Interviewer: The target is thiopurine S-methyltransferase from Gammaproteobacteria.

Target sequence: MEASFWHAKWEQNQIGFHLDHINPYLQRHWPELGLSGGTVFVPLCGKSLDLTWLARQGFSPVGAELDRRAVEQLFDEQGMVPTITPEPPLHRFAGAGIEVLQGDFFALTPDHLPRCDAFYDRAALIALPEQMRARYVTQLAALVPAGARGLLVTLEYPQAQLAGPPFSVPESEVQALLAPHFELELLSRQDVLADNGRFQAKGVERLEECCYRLVRR

Starting minibinder: SEELEIVDKIYDEGAEKLFEMFKENPKPSQKALKEIIKHLEGVLKELSKFHDYSLEQKEDIHAYDTALKFFKWYLVHVKKENAARGGGDDN

The predicted pose of the binder on its target:
Amino acid sequence: MEASFWHAKWEQNQIGFHLDHINPYLQRHWPELGLSGGTVFVPLCGKSLDLTWLARQGFSPVGAELDRRAVEQLFDEQGMVPTITPEPPLHRFAGAGIEVLQGDFFALTPDHLPRCDAFYDRAALIALPEQMRARYVTQLAALVPAGARGLLVTLEYPQAQLAGPPFSVPESEVQALLAPHFELELLSRQDVLADNGRFQAKGVERLEECCYRLVRR
Amino acid sequence: SEELEIVDKIYDEGAEKLFEMFKENPKPSQKALKEIIKHLEGVLKELSKFHDYSLEQKEDIHAYDTALKFFKWYLVHVKKENAARGGGDDN
Repeated sequence: MEASFWHAKWEQNQIGFHLDHINPYLQRHWPELGLSGGTVFVPLCGKSLDLTWLARQGFSPVGAELDRRAVEQLFDEQGMVPTITPEPPLHRFAGAGIEVLQGDFFALTPDHLPRCDAFYDRAALIALPEQMRARYVTQLAALVPAGARGLLVTLEYPQAQLAGPPFSVPESEVQALLAPHFELELLSRQDVLADNGRFQAKGVERLEECCYRLVRR
Repeated sequence: SEELEIVDKIYDEGAEKLFEMFKENPKPSQKALKEIIKHLEGVLKELSKFHDYSLEQKEDIHAYDTALKFFKWYLVHVKKENAARGGGDDN
């Protein structure tokens, strides 16, 4: 195969990078929310396998994803042709027990998400520079009704030692950003530096993954 | 492997440049957002030329991809905000 073939393949098929495994904190802590079912909002979902996992647990996941091709590939990989319903300015893709609101996350209103019993933030908040996290949290809080329960997965390391993304979002910042809108409980904090060669090579002194339970006020 | 080391280098250089772009732009203008998006697109394009990644690299590259999507969404939001205010465009 020529280099031009590989270049064209990558440009045609490289819409973005997506995780190809179920998040271990989701698997561990989701049952601890004490929910038996319902609608689960997953912002910035990409082609996340976490949506499929949530559906297998008896929940109704509703993702948000900007990239239409990524949404199409998610359903194609499930062997499904989704039902597509316009909900301006977005489109709702539905199939295989999963729904995705395809379009601009900031254009979502509660009318697009009339039921939301739970939510799950993995790799969304920590992908954002500090200056943009407040706007994201404001939008998330506007979409999630009072009483809804959720998980948030974060990363902590000395930001001066590595630029990101992913960024360090320490517990003090999680409190400052989220406590106005949500009750917070730290569920786990795990030192993962030994498992992360790039962070070690850059001389990062500590690296912790944290999972929080959230309840919308 | 040598390929994995090249991927790390591309990623690290991209992150350092991104950090510098934010250093003086705590609330990026519309123009600054376009520049950030272009930079991230370039880094991800270079990273996509490889075929094998460690799990750690996949997670790091995924964070870049997520950031890129969010900046694109944020740019759309900022453009709509500026238009609603009657054309207070940034330069």

All structures and changes in binding here are computed predictions, not measurements.

What does Asp60Glu/Lys69Arg do to the binder?

Designer: Predicted affinity is about the same, so the starting design remains the current lead. Both helix 3 substitutions preserve charge, and the salt bridges persist, from position 60 to target Arg198 and from 69 to target Glu65. New contacts elsewhere, with target Trp6 and Trp10, bring no evident benefit.

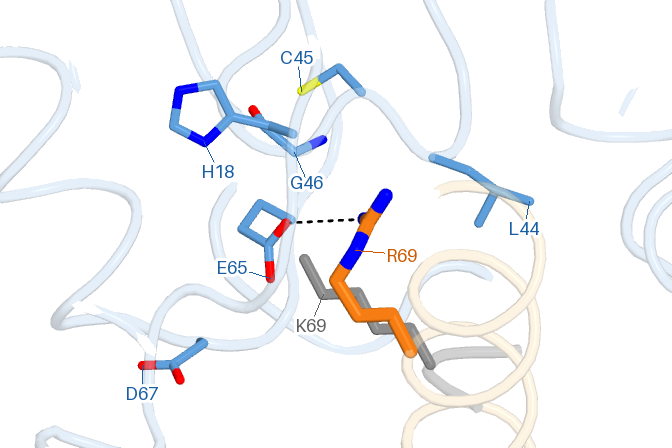
Lys69Arg, with the old side chain gray, the new one orange, and target residues including Leu44 and Glu65 blue. Throughout, dashed lines are the polar contacts of just the one model drawn; the text counts only contacts that most of the models share.

Interviewer: What about Ser48His, in helix 2?

Designer: The predicted stability of the complex hardly changes. Serine rests against target Phe17, whereas histidine finds no lasting partner, and the binder's helix 3 loses contacts with target Phe17, Leu19 and Asp20. Serine stays.

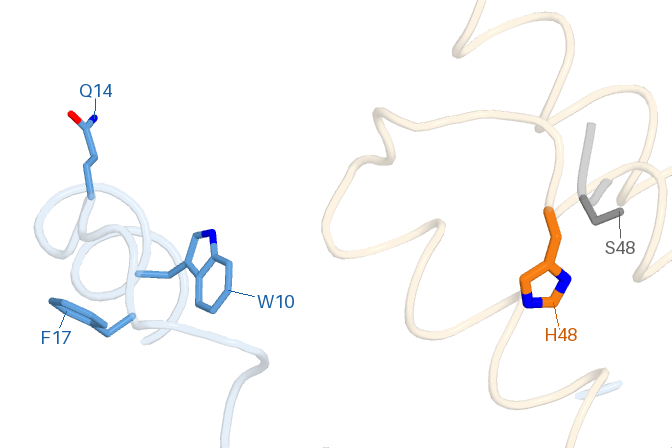
Ser48His with target Trp10, Gln14 and Phe17.

Interviewer: And Leu44Ala/Glu56Lys?

Designer: Predicted affinity is similar, and neither is kept. Alanine in helix 2 all but loses leucine's contact with target Phe17. In helix 3, lysine lies against target Asp195 and Asn196, giving up glutamate's hydrogen bonds to the backbone of target Gly197 and Arg198.

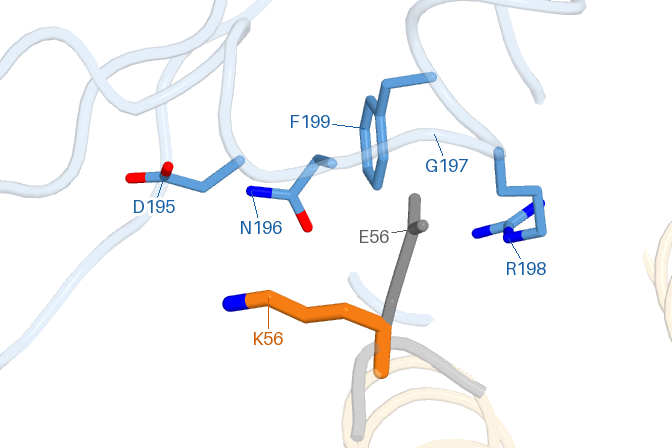
Glu56Lys with target residues Asp195 through Phe199.

Interviewer: How does Val76Tyr fare?

Designer: It is predicted to destabilize the complex and is dropped. This helix 3 valine only grazes target Asp104. A bulky ring may be hard to accommodate, but the tyrosine cannot be placed reliably, so the contacts do not establish a cause.

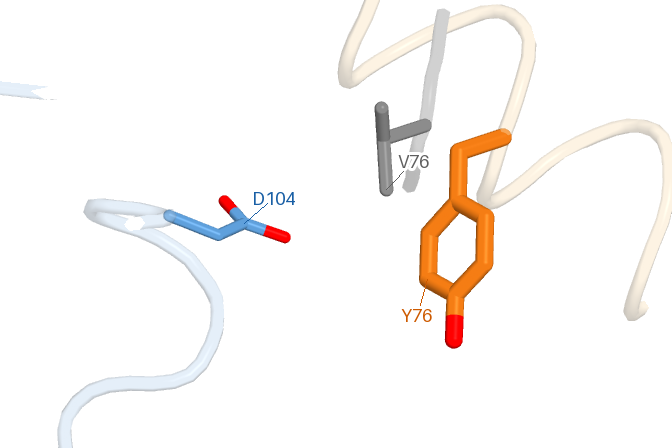
Val76Tyr with target Asp104.

Interviewer: What happens with Ile61Tyr/Trp73Phe, both in helix 3?

Designer: Predicted affinity stays level, so the current lead stands. Tyrosine meets target Phe17 as isoleucine does. Phenylalanine retains tryptophan's contacts with target Leu44, Leu66 and Phe105, trading Glu65 for Asp104 and Phe106. Elsewhere, binder Lys69 reaches target Leu66, while binder Tyr11 loses its hydrogen bond and Lys80 its salt bridge.

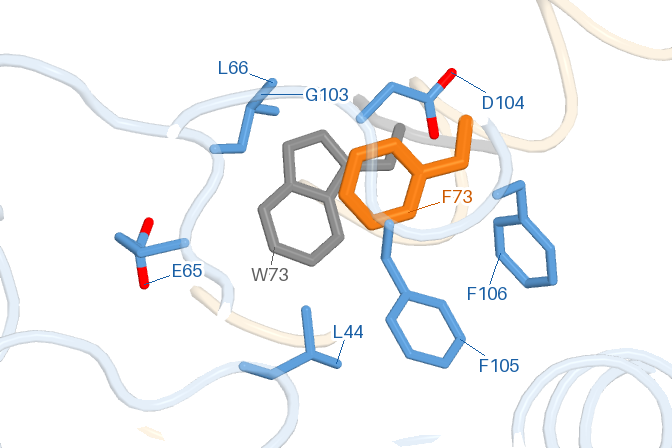
Trp73Phe with target Leu44, Leu66, Phe105 and Phe106.

Interviewer: And Ala15Leu, in helix 1?

Designer: Predicted affinity is lower, so alanine stays. It sits against target Ala163, while leucine shifts to Gly164 and Pro165, and binder Leu18 and Tyr64 both lose touch with that proline. The larger side chain probably crowds a closely fitting target loop.

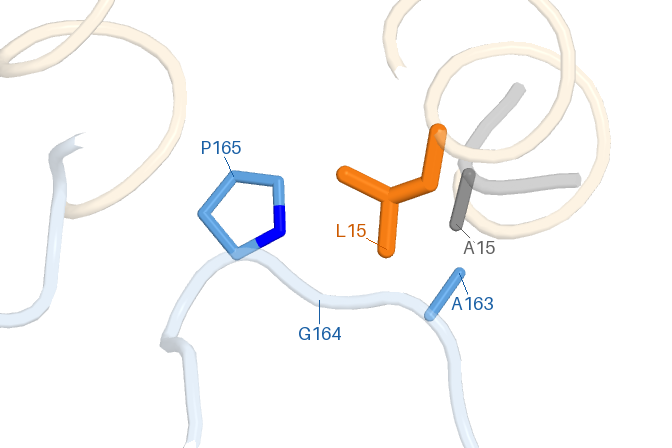
Ala15Leu with target Ala163, Gly164 and Pro165.

Interviewer: What does Asp65Arg do?

Designer: It is predicted to leave stability much as it is, and is not adopted. The helix 3 aspartate touches target Gly16, while arginine has no consistent partner. Binder Lys58 and Glu59 also let go of target Asp20 and Leu19, suggesting those contacts are dispensable.

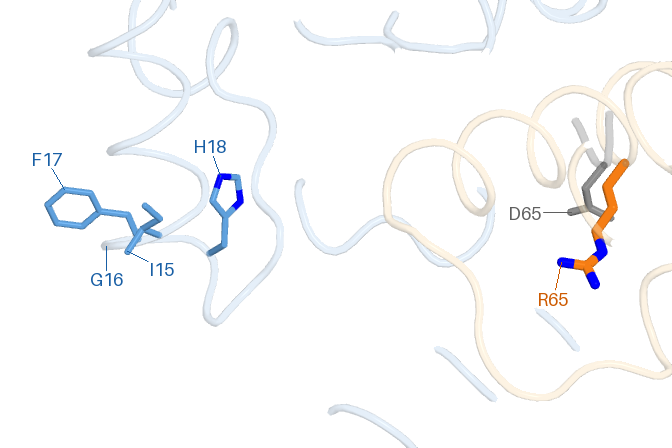
Asp65Arg with target residues Ile15 through His18.

Interviewer: How about Tyr11Phe?

Designer: Predicted affinity is essentially unchanged. The helix 1 ring still leans on target Arg198, but without its hydroxyl it cannot hydrogen bond to the backbone of target Pro165. That bond seems to add little, though the current lead keeps tyrosine.

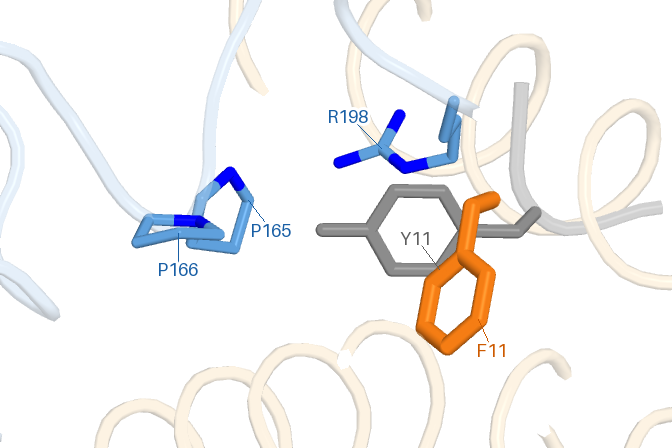
Tyr11Phe with target Pro165, Pro166 and Arg198.

Interviewer: And Ile61Leu?

Designer: This variant roughly matches the current lead in predicted affinity, so isoleucine remains. Both isomers cover target Phe17, as tyrosine does, so the exact hydrophobic shape appears unimportant here.

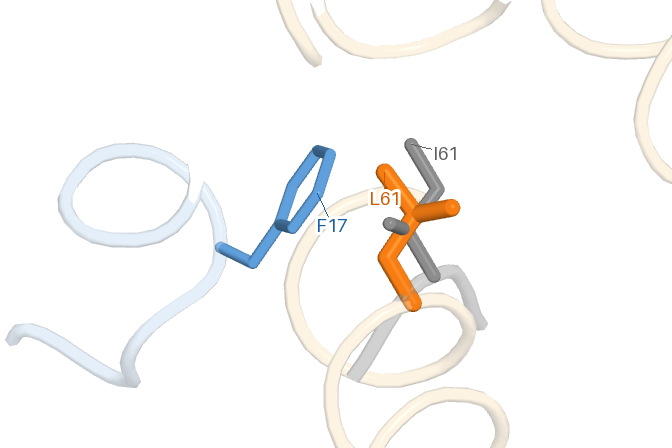
Ile61Leu with target Phe17.

Interviewer: What comes of Trp73Met?

Designer: Predicted affinity is far higher, and this variant becomes the current lead. Tryptophan contacts target Leu44, Glu65, Leu66 and Phe105, whereas methionine settles among Leu66, Asp104, Phe105 and Phe106. Binder Lys69 gains contact with target Leu66, and binder Lys80 loses its salt bridge to target Asp104.

A flexible, unbranched side chain may fit this largely hydrophobic pocket better than a rigid ring. Phenylalanine reaches much the same residues without a predicted gain, albeit alongside Ile61Tyr, so the contacts alone do not explain the difference.

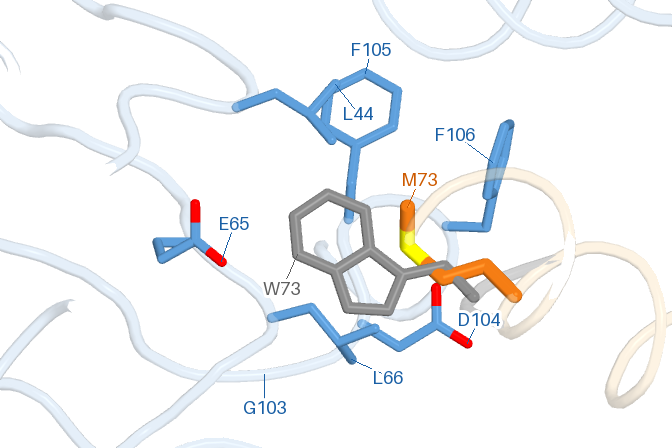
Trp73Met with target Leu66, Asp104, Phe105 and Phe106.

Interviewer: What about Leu44Phe?

Designer: Predicted stability is comparable, and leucine is retained. In the current lead it touches target Trp10, while phenylalanine lies against target Gln14 and Phe17. With alanine also tolerated in a paired substitution, size seems to matter little here.

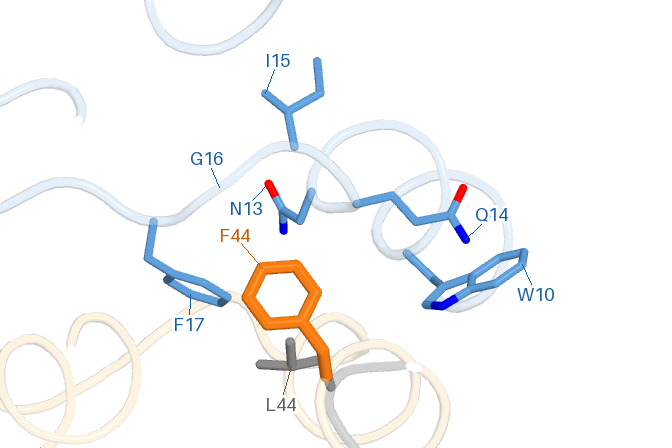
Binder Leu44Phe with target Trp10, Gln14 and Phe17.

Interviewer: How does Tyr74Glu fare?

Designer: It is predicted to stabilize the complex and joins Trp73Met in the current lead. This helix 3 glutamate keeps tyrosine's contact with target Met132 and adds a salt bridge to target Arg135, a plausible source of the gain. Elsewhere, binder Glu56 picks up target Asp195 but loses its backbone hydrogen bonds to the target. Binder Lys69 gains target Leu44, and binder Phe19 leaves target Ala163.

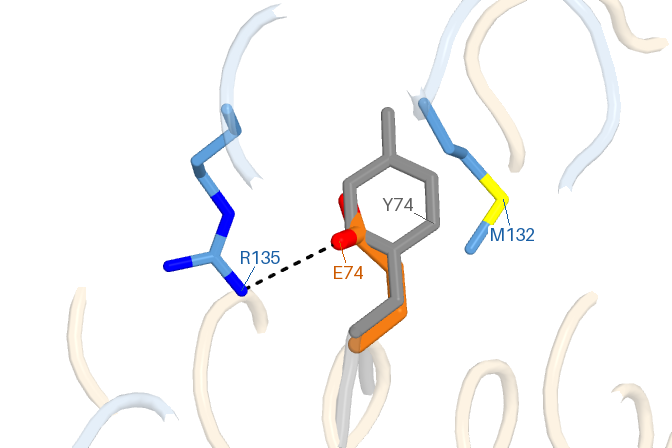
Tyr74Glu with target Met132 and Arg135.

Interviewer: And Glu56His?

Designer: Predicted affinity holds steady, so glutamate stays. Both side chains lie against target Asp195 and Asn196, and histidine adds hydrogen bonds to Asn196 and the Asp195 backbone. These may merely replace bonds to water.

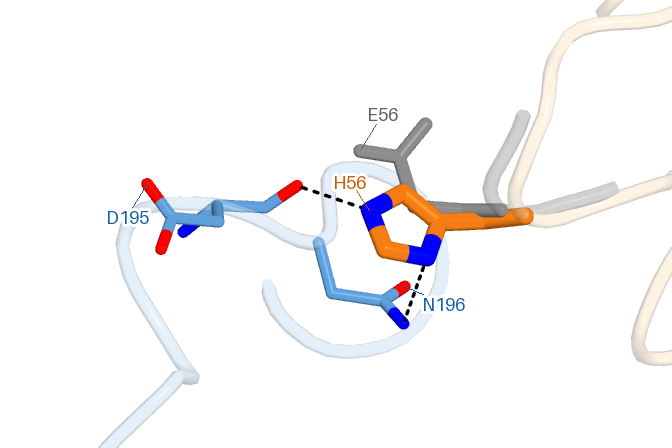
Glu56His with target Asp195 and Asn196.

Interviewer: What does Phe50His do?

Designer: It makes no appreciable difference to predicted affinity and is left out. Neither side chain at this loop position engages the target consistently, which probably explains why.

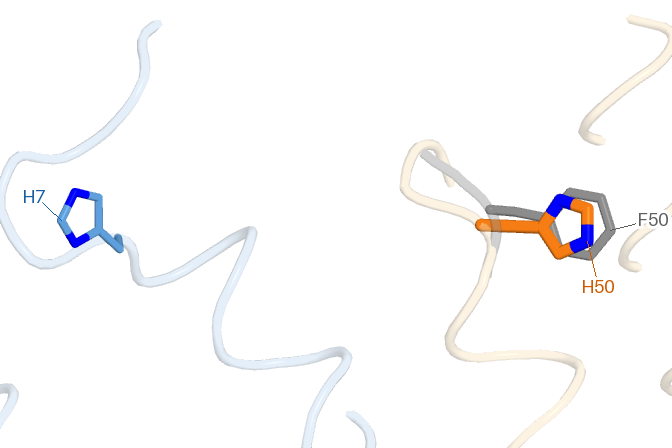
Phe50His with target His7.

Interviewer: What happens with Phe22Leu/Tyr64Met?

Designer: Predicted affinity is higher, and both enter the current lead. In helix 1, leucine keeps phenylalanine's contact with target Pro129 but sheds Gln131 and Met132. In helix 3, methionine replaces tyrosine against target Pro165. Binder Phe19 regains target Ala163, while binder Leu18 leaves target Pro165. Slimmer side chains may let the helices seat better, but neither substitution can be credited alone.

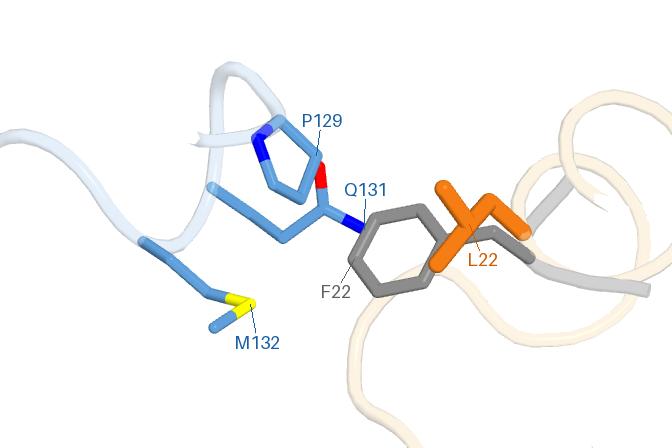
Phe22Leu with target Pro129, Gln131 and Met132.

Interviewer: Which design ranks highest overall?

Designer: The one carrying Phe22Leu/Tyr64Met/Trp73Met/Tyr74Glu. Its predicted affinity is far higher than the starting design's, and its interface is modelled with confidence.

Final sequence: SEELEIVDKIYDEGAEKLFEMLKENPKPSQKALKEIIKHLEGVLKELSKFHDYSLEQKEDIHAMDTALKFFKMELVHVKKENAARGGGDDN

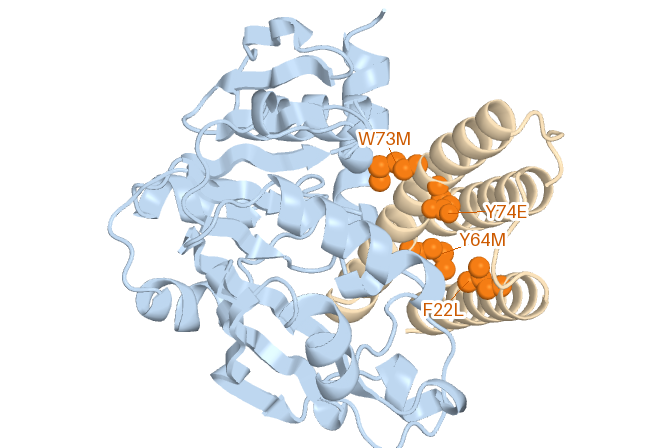
The final complex, with the target pale blue, the binder pale orange, and side chains that differ from the start as orange spheres.

Interviewer: So what does this target want from a binder?

Designer: The predictions favor an interface carried by helix 3, with support from helix 1. The clearest preferences are methionine at binder position 73, against target Leu66, Phe105 and Phe106, and glutamate at 74, paired with target Arg135. Leucine at 22 and methionine at 64, each against a target proline, are favored together over the aromatic pair.

In the model, binder Phe70 and Phe71 supply further hydrophobic packing, while binder Asp12, Glu16 and Asp60 offer negative charge to target Arg198 and Lys202, and binder Lys69 pairs with target Glu65. No variant removes that chemistry, so its importance is inferred.

The predictions argue against bulk at binder position 15, where alanine fits the target loop, and against tyrosine at 76. They offer little reward for the substitutions around target Phe17, or for extra hydrogen bonds from binder position 56.